The target is a DUF2249 domain-containing protein from Hydrogenophilus.

Target sequence: MSDPAVAHDKPWAEPPPGFTEVGCVTIDARTWLPPEPFNRTIETLETLHPDQWIRLLLYRHPLPLFDALDEWGWRYSCHDHGDGTVEIHIWKPLP

Starting nanobody, numbered sequentially along the chain: QVQLAESGGGLVQAGGSLRLSCAASGRNYFPINMGWFRQAPGKERDFVAGIEMFFGDKYYADSVKGRFTITRDNYKNTLYLQMDSLKPEDTAVYYCKGDVYDRGTGKPEDVWGQGTLVTVSS

Co-folded model of the target and the binder:
């Protein structure tokens, strides 16, 4: 980050199939405690536009959340980073 | 609308074990926190054990640590409380509680079961 006017390397995983960074809603919850990450994720899912998706940043894998997302039909993927960040994408498939 | 139904209560001698079950029925909700509370005669309802449903961390009242184990079977939507090394002081009505997000109303709500009596004799 020696030149903030230059685009950064993409430290995050590529958007889900059919989506772009323009539709990304980022929730950085790496320092949050439950229930805050749950509440924010649900609030965001409630208002998510069909062309939007969530990039959720954590330091742990939220396995019970994944079970809930599967039950309701939301898609997700998990991307582990070298600094310990767990990057989770959440989206609905486009029609 | 989520409904919770407890079972497994009864009479047991001190040092014994019981397993409580809490079956959740209903669809279209996200569980945020699930747990057990108890109310002894003439006392306030006290927290016993809980699971937060984002990471799955478990929490226990100091009085039950090492003796009680909370678990949840997500497939069966059933919450369990394994109670070992029971003491007369554990005598109470045990209630299952869910803090859930109701997708039909779009709002969080607290749901309680009807309670199940546990009596520990000396």
């Amino acid at each position: 980050m020696s030149d903030p006017a230059v685009a950064h390397d993409k430290p995050w995983a590529e958007p889900p199939p059919g989506f772009t960074e323009v539709g990304c809603v980022t929730i950085d919850a790496r320092t949050w405690l439950p229930p805050e990450p749950f509440n924010r994720t649900i609030e965001t899912l409630e208002t998510l536009h069909p062309d939007q998706w969530i990039r959720l940043l954590l330091y742990r894998h939220p396995l019970p959340l994944f079970d809930a997302l599967d039950e309701w039909g939301w898609r997700y993927s998990c991307h582990d980073h070298g600094d310990g960040t767990v990057e989770i994408h959440i989206w609905k498939p486009l029609p | 609308q989520v409904q919770l139904a407890e079972s497994g209560g009864g009479l047991v001698q001190a040092g014994g074990s019981l397993r409580l079950s809490c079956a959740a029925s209903g669809r279209n909700y996200f569980p945020i926190n699930m747990g057990w509370f108890r109310q002894a005669p003439g006392k306030e309802r006290d927290f016993v054990a809980g699971i937060e449903m984002f990471f799955g961390d478990k929490y226990y009242a100091d009085s039950v640590k090492g003796r009680f184990t909370i678990t949840r079977d997500n497939y069966k939507n059933t919450l369990y409380l394994q109670m070992d090394s029971l003491k007369p002081e554990d005598t109470a009505v045990y209630y299952c509680k869910g803090d859930v997000y109701d997708r039909g109303t779009g709002k969080p709500e607290d749901v309680w079961g009807q309670g199940t009596l546990v009596t520990v004799s000396s």

All structures and effects on binding described here were computed, not measured.

Round 1 combined Pro31Val and Gly56Tyr, and this form of the binder was predicted to grip the target about as tightly as its parent, the starting design. Valine, like proline, only grazed the target's Phe38. Tyr56 settled against the target's Pro64, but the binder's Asn74 lost its hydrogen bond to the target's Asp67, perhaps offsetting the gain. Neither swap was kept.

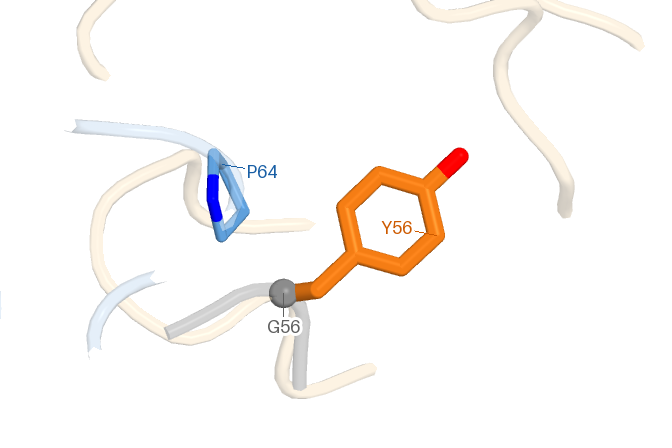
Gly56Tyr beside the target's Pro64, with the old side chain in gray, the new in orange and target residues in blue. Here and below, any dashes link polar atoms that lie close in one sampled model; the discussion ignores those that don't recur across predictions.

Round 2 set Met53Val, Phe55Asn and Arg103Glu against the parent, and predicted binding was far weaker. The variant could not be placed reliably on the target. In the parent's CDR2, Phe55 had covered the target's Pro34, Leu58, Arg60 and Pro62, a largely nonpolar surface that a small amide would suit poorly. Reversing the charge of the binder's Arg103, which lay against the target's Trp72, may also have contributed.

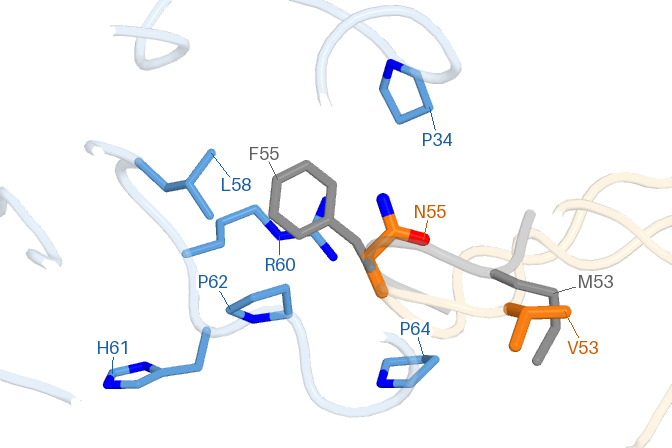
Phe55Asn and Met53Val laid onto the parent's pose, near the target's Pro34, Leu58, Arg60 and Pro62.

After Phe30Trp, Pro31Gly and Gly106Arg in round 3, the binder was expected to bind more tightly. In CDR1, Phe30 had sat among the target's helical residues Phe38, Ile42, Ala68 and Trp72. The larger indole kept these neighbors, reached Leu45 and donated a hydrogen bond to Glu46, which a phenyl ring cannot do. The binder's Ile32 also gained the target's Ile42, while Gly31 and Arg106 made only glancing contact. All three swaps passed into the new parent.

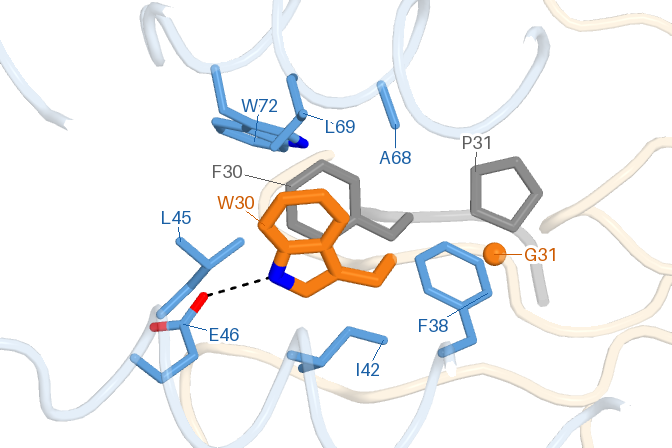
Phe30Trp and Pro31Gly, with the target's Phe38, Ile42, Leu45, Glu46 and Trp72.

The Glu52Asp and Asp110Glu form, in round 4, gripped less tightly in the prediction. Both swaps preserved charge, but Asp52, one methylene shorter, no longer rested on the target's Pro34, and the binder's Phe55 lost that proline too. Binder position 110 had no lasting contact in either form, making the shortening the likelier cause.

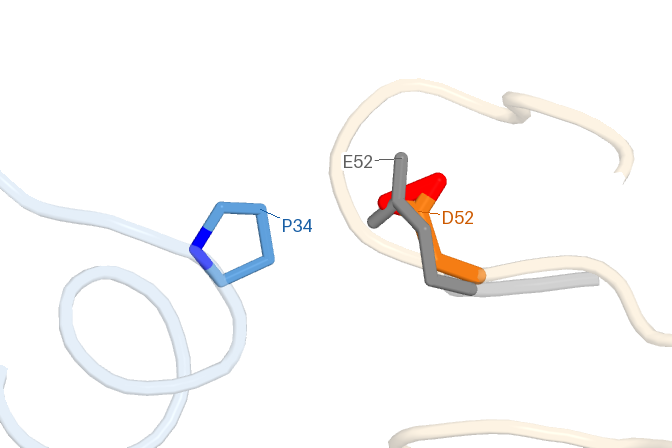
Glu52Asp beside the target's Pro34.

Round 5 compared Phe54Asn and Phe55Trp with the parent: the modelled binding was much weaker. No dependable complex emerged. The binder's Phe54 had occupied a hydrophobic hollow formed by the target's Pro37, Phe38, Leu58, Pro62 and Leu65. Asparagine would probably leave it underfilled, although the extra bulk of Trp55 could share the blame.

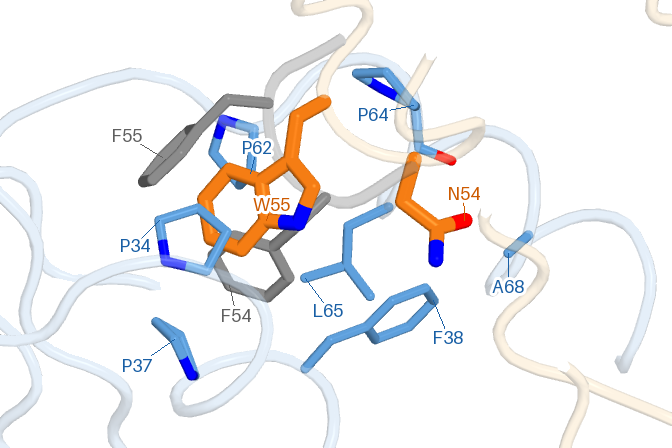
Phe54Asn and Phe55Trp laid onto the parent's pose, near the target's Pro37, Phe38, Pro62 and Leu65.

After round 6 introduced Tyr29Pro, Ile32Val and Arg106Leu, the binder was predicted to bind far more loosely. Val32 kept the target's Phe38 but fell short of Ile42, and Leu106 leaned against the target's Glu46. The binder's Trp30, though unchanged, lost Ile42, Leu45 and its hydrogen bond. A proline next door may have distorted CDR1, but the three effects were not separated.

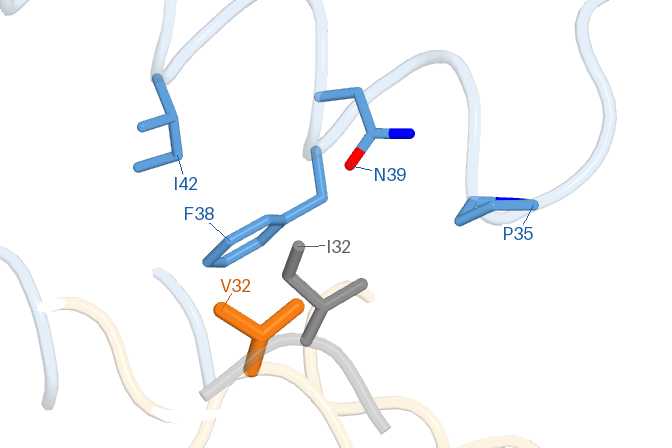
Ile32Val near the target's Phe38 and Ile42.

Round 7 made the single reversion Trp30Phe, and this form had a much weaker computed grip. Contact with the target's Leu45 and the hydrogen bond to Glu46 disappeared, and the binder's Ile32 withdrew from the target's Ile42. This isolated tryptophan as an important part of round 3. The parent kept it.

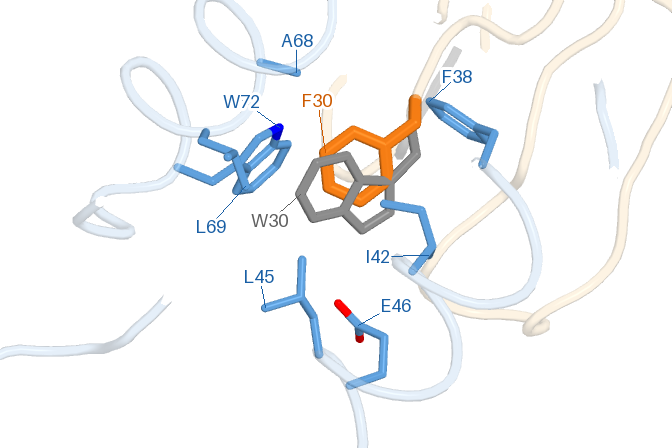
Trp30Phe among the target's Phe38, Ile42, Leu45, Glu46 and Trp72.

In round 8, Met53Val with Phe54Thr was predicted to be far weaker than the parent. Val53 gained the target's Pro35 and Phe38, but Thr54 touched only Pro34 and Pro37, abandoning most of the hollow the ring had filled. The binder's Trp30 and Ile32 lost contacts as well, suggesting a shift across the interface.

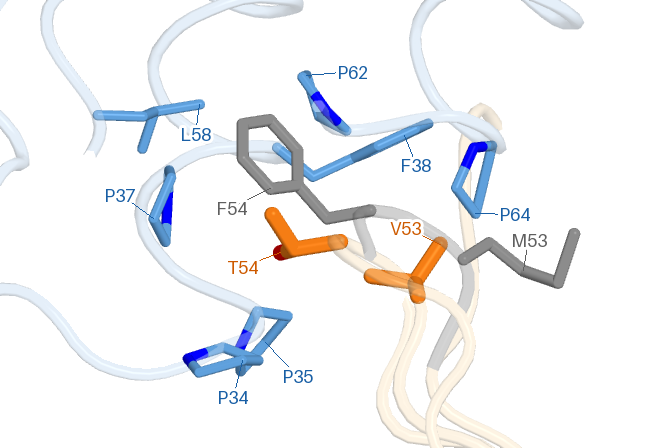
Phe54Thr and Met53Val, with the target's Pro34, Pro35, Pro37, Phe38 and Leu58.

After Pro108Phe in round 9, tighter binding was predicted. This CDR3 proline had made no consistent contact, whereas phenylalanine lay against the target's helix at Asn39 and Glu43. Polar side chains still offer carbon surface to a ring, and covering it probably extended the interface. This variant became the parent.

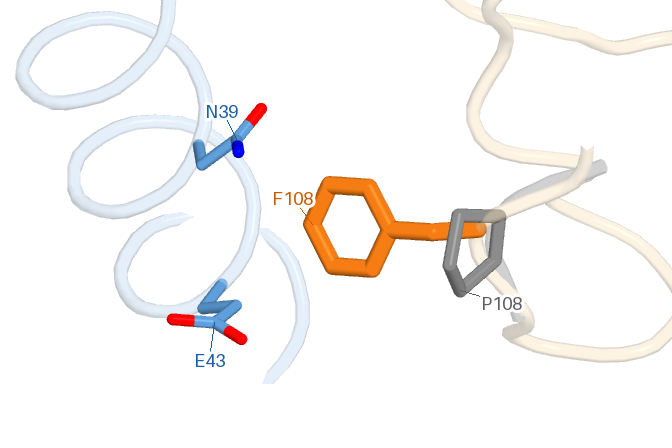
Pro108Phe beside the target's Asn39 and Glu43.

The round 10 form, carrying Asn28Leu, Tyr101Phe and Phe108Lys, was modelled as gripping much less tightly. Leu28 remained peripheral, and Phe101 kept tyrosine's contacts with the target's Ile42 and Glu46. Lys108 exchanged the ring's packing for a salt bridge to the target's Glu43. Exposed ion pairs often contribute little, which might explain the loss, though the other swaps could not be excluded.

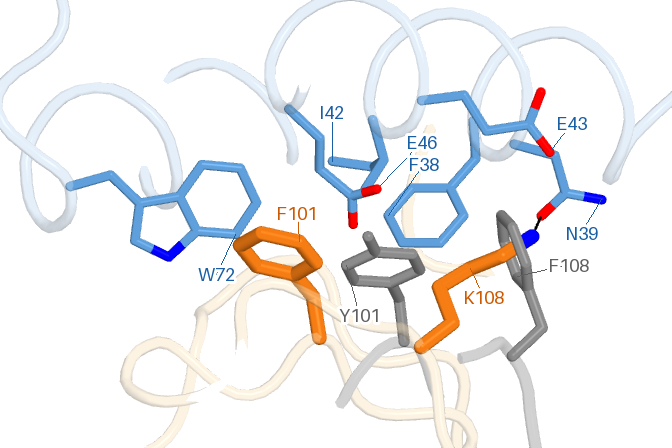
Tyr101Phe and Phe108Lys, with the target's Asn39, Ile42, Glu43 and Glu46.

Round 11 tested Glu52Arg against the parent, and the prediction was far weaker binding. The binder no longer found a credible position. Glutamate had rested on the target's Pro34, and its replacement was both longer and oppositely charged. Together with round 4, this suggested a site sensitive to length and perhaps to charge.

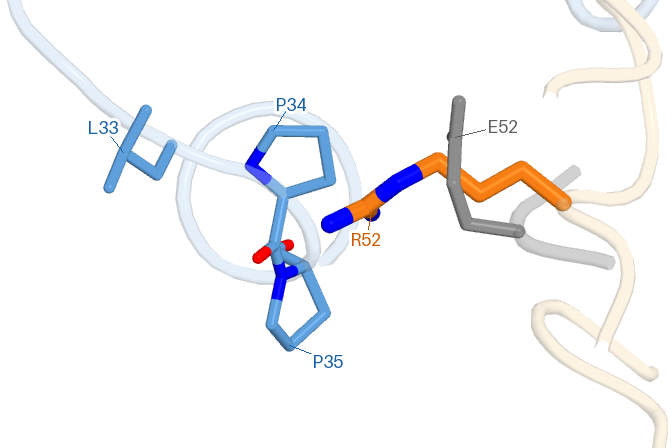
Glu52Arg laid onto the parent's pose, near the target's Leu33, Pro34 and Pro35.

After Tyr29Arg in round 12, the binder was expected to bind much more loosely. Tyrosine had only brushed the target's Trp72, while arginine lay against it and formed a backbone hydrogen bond. However, the new positive charge came close to the target's Lys92, and the binder's Trp30 and Ile32 both lost the target's Phe38. Repulsion and a displaced CDR1 probably outweighed the new contacts.

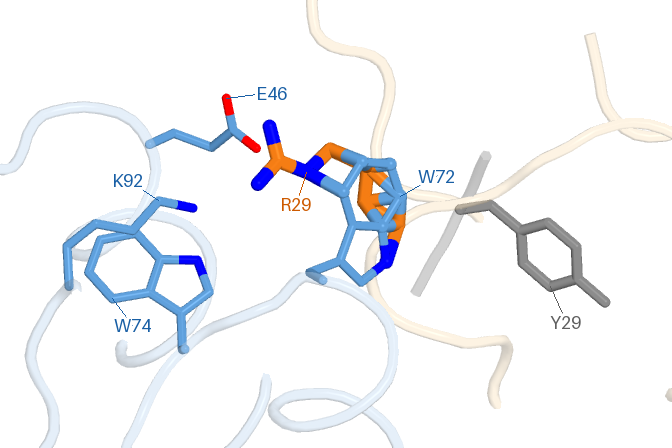
Tyr29Arg, with the parent laid onto the new pose, near the target's Trp72, Trp74 and Lys92.

The Phe54Tyr and Phe55Lys form of round 13 had a far poorer predicted grip. Its placement on the target was unreliable. Tyr54 would bring a hydroxyl into the hydrophobic hollow, and Lys55 would replace a ring with a positive charge near the target's Arg60. Either could have been responsible.

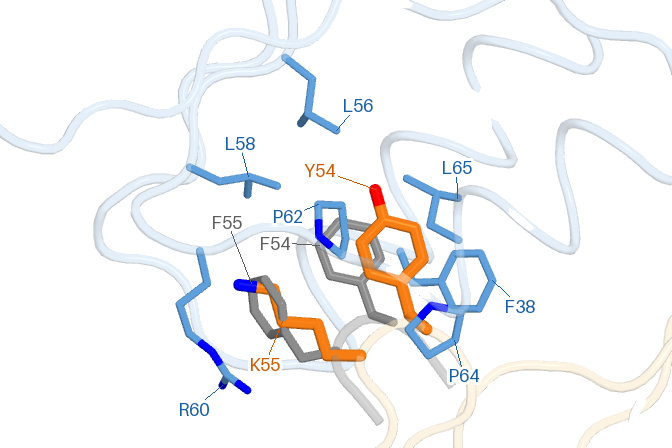
Phe54Tyr and Phe55Lys laid onto the parent's pose, near the target's Phe38, Leu58, Arg60 and Leu65.

Round 14 compared Phe54Ile alone with the parent: computed binding was much weaker. Isoleucine touched all of phenylalanine's target neighbors and added Pro34, yet the binder's Trp30 lost the target's Phe38 and Ala68 and its hydrogen bond to Glu46. Hydrophobicity alone was apparently insufficient. The flat ring may have seated CDR2 so that CDR1 could also fit.

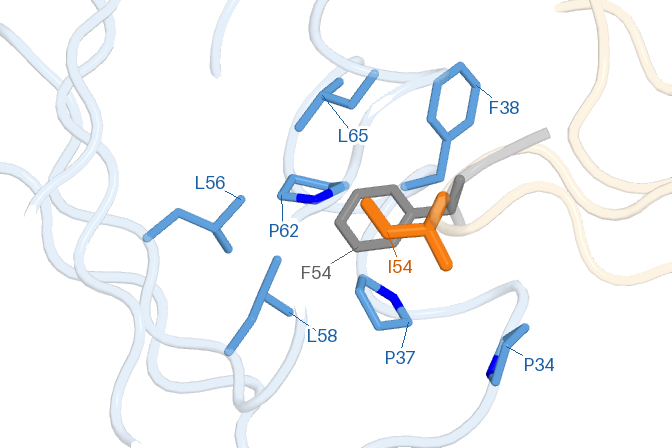
Phe54Ile among the target's Pro34, Pro37, Phe38, Leu58, Pro62 and Leu65.

Round 15 repeated Trp30Phe, now with Phe108 present, and the binder was predicted to bind more loosely. The smaller ring gave up the target's Phe38, Leu45 and Leu69, along with the hydrogen bond to Glu46. The penalty was milder than in round 7, but tryptophan was favored in both backgrounds.

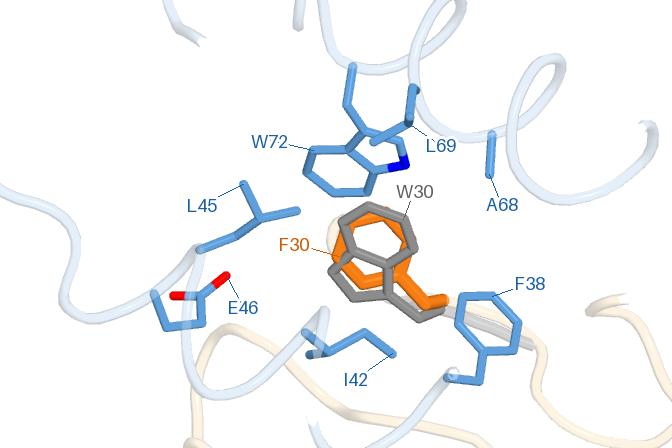
Trp30Phe with the target's Phe38, Leu45, Glu46 and Leu69.

The Met53Leu and Tyr101Arg form, in round 16, was predicted to grip more tightly. Leu53 made the same faint contacts as methionine. In CDR3, Arg101 retained tyrosine's contact with the target's Ile42 and formed a salt bridge to Glu46, and the binder's Arg106 hydrogen-bonded to that glutamate's backbone. The binder's Trp30 and Arg103 surrendered their own bonds to Glu46. Arginine's combination of nonpolar stem and charged tip probably drove the gain, although it was not tested alone. Both swaps entered the parent.

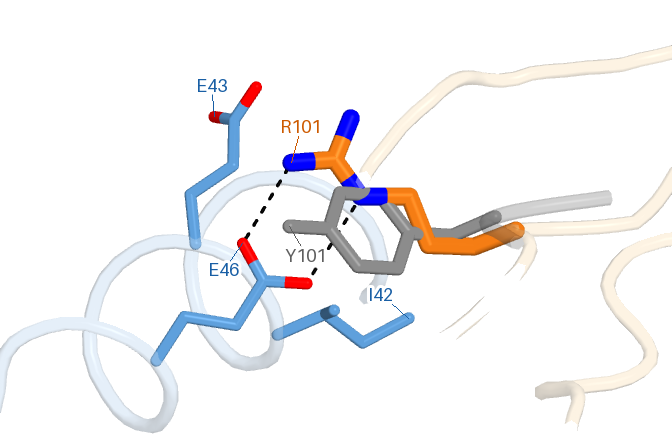
Tyr101Arg beside the target's Ile42, Glu43 and Glu46.

In round 17, Arg106His and the parent were about equivalent in predicted binding. Histidine stayed against the target's Glu46 without the backbone hydrogen bond, while the binder's Asn74 regained its bond to the target's Asp67. Arginine therefore seemed dispensable here, but the parent was retained.

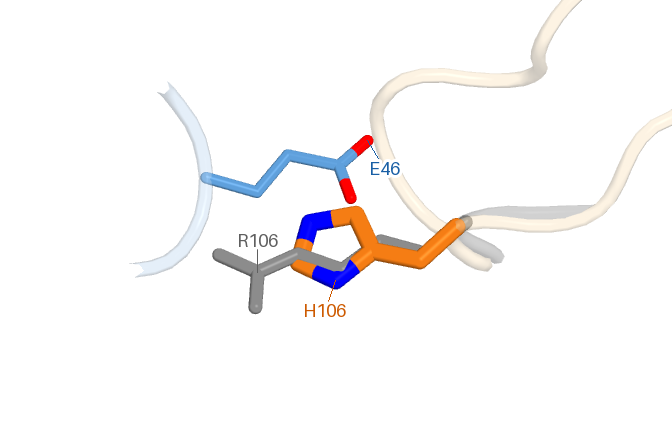
Arg106His beside the target's Glu46.

The best design came from round 16 and carried Phe30Trp, Pro31Gly, Met53Leu, Tyr101Arg, Gly106Arg and Pro108Phe. Its interface was modelled with confidence, and its predicted binding far exceeded that of the starting design.

Final sequence: QVQLAESGGGLVQAGGSLRLSCAASGRNYWGINMGWFRQAPGKERDFVAGIELFFGDKYYADSVKGRFTITRDNYKNTLYLQMDSLKPEDTAVYYCKGDVRDRGTRKFEDVWGQGTLVTVSS

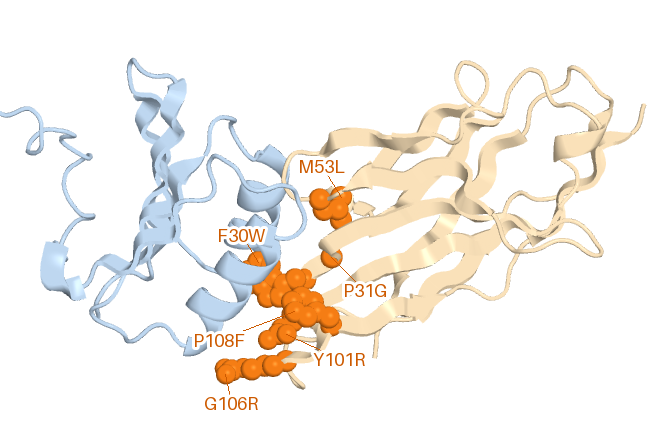
The final complex, with the target in pale blue, the binder in pale orange and side chains that differ from the start as orange spheres.

Against this target, the predictions favored two aromatic anchors on the binder: Trp30 among the target's Phe38, Ile42, Leu45, Ala68, Leu69 and Trp72, and Phe54 in the hollow bounded by Pro37, Phe38, Leu58, Pro62 and Leu65. Around them, the favored binder kept Ile32 on the target's Phe38, Glu52 on Pro34, Phe55 across Pro34, Leu58, Arg60 and Pro62, and Asp57 paired with Arg60. In CDR3, it placed Phe108 over the target's Asn39 and Glu43, Arg101 at Ile42 and Glu46, and Arg103 against Trp72. Binder position 106 accepted arginine or histidine.

The predictions argued against shrinking either anchor, shortening or reversing the charge of the binder's Glu52, and bringing a positive charge near the target's Lys92. Polar replacements at binder positions 54 and 55 also fared badly, though only in combination with other swaps. New contacts generally failed to help when they came with a disturbed fit at the anchors.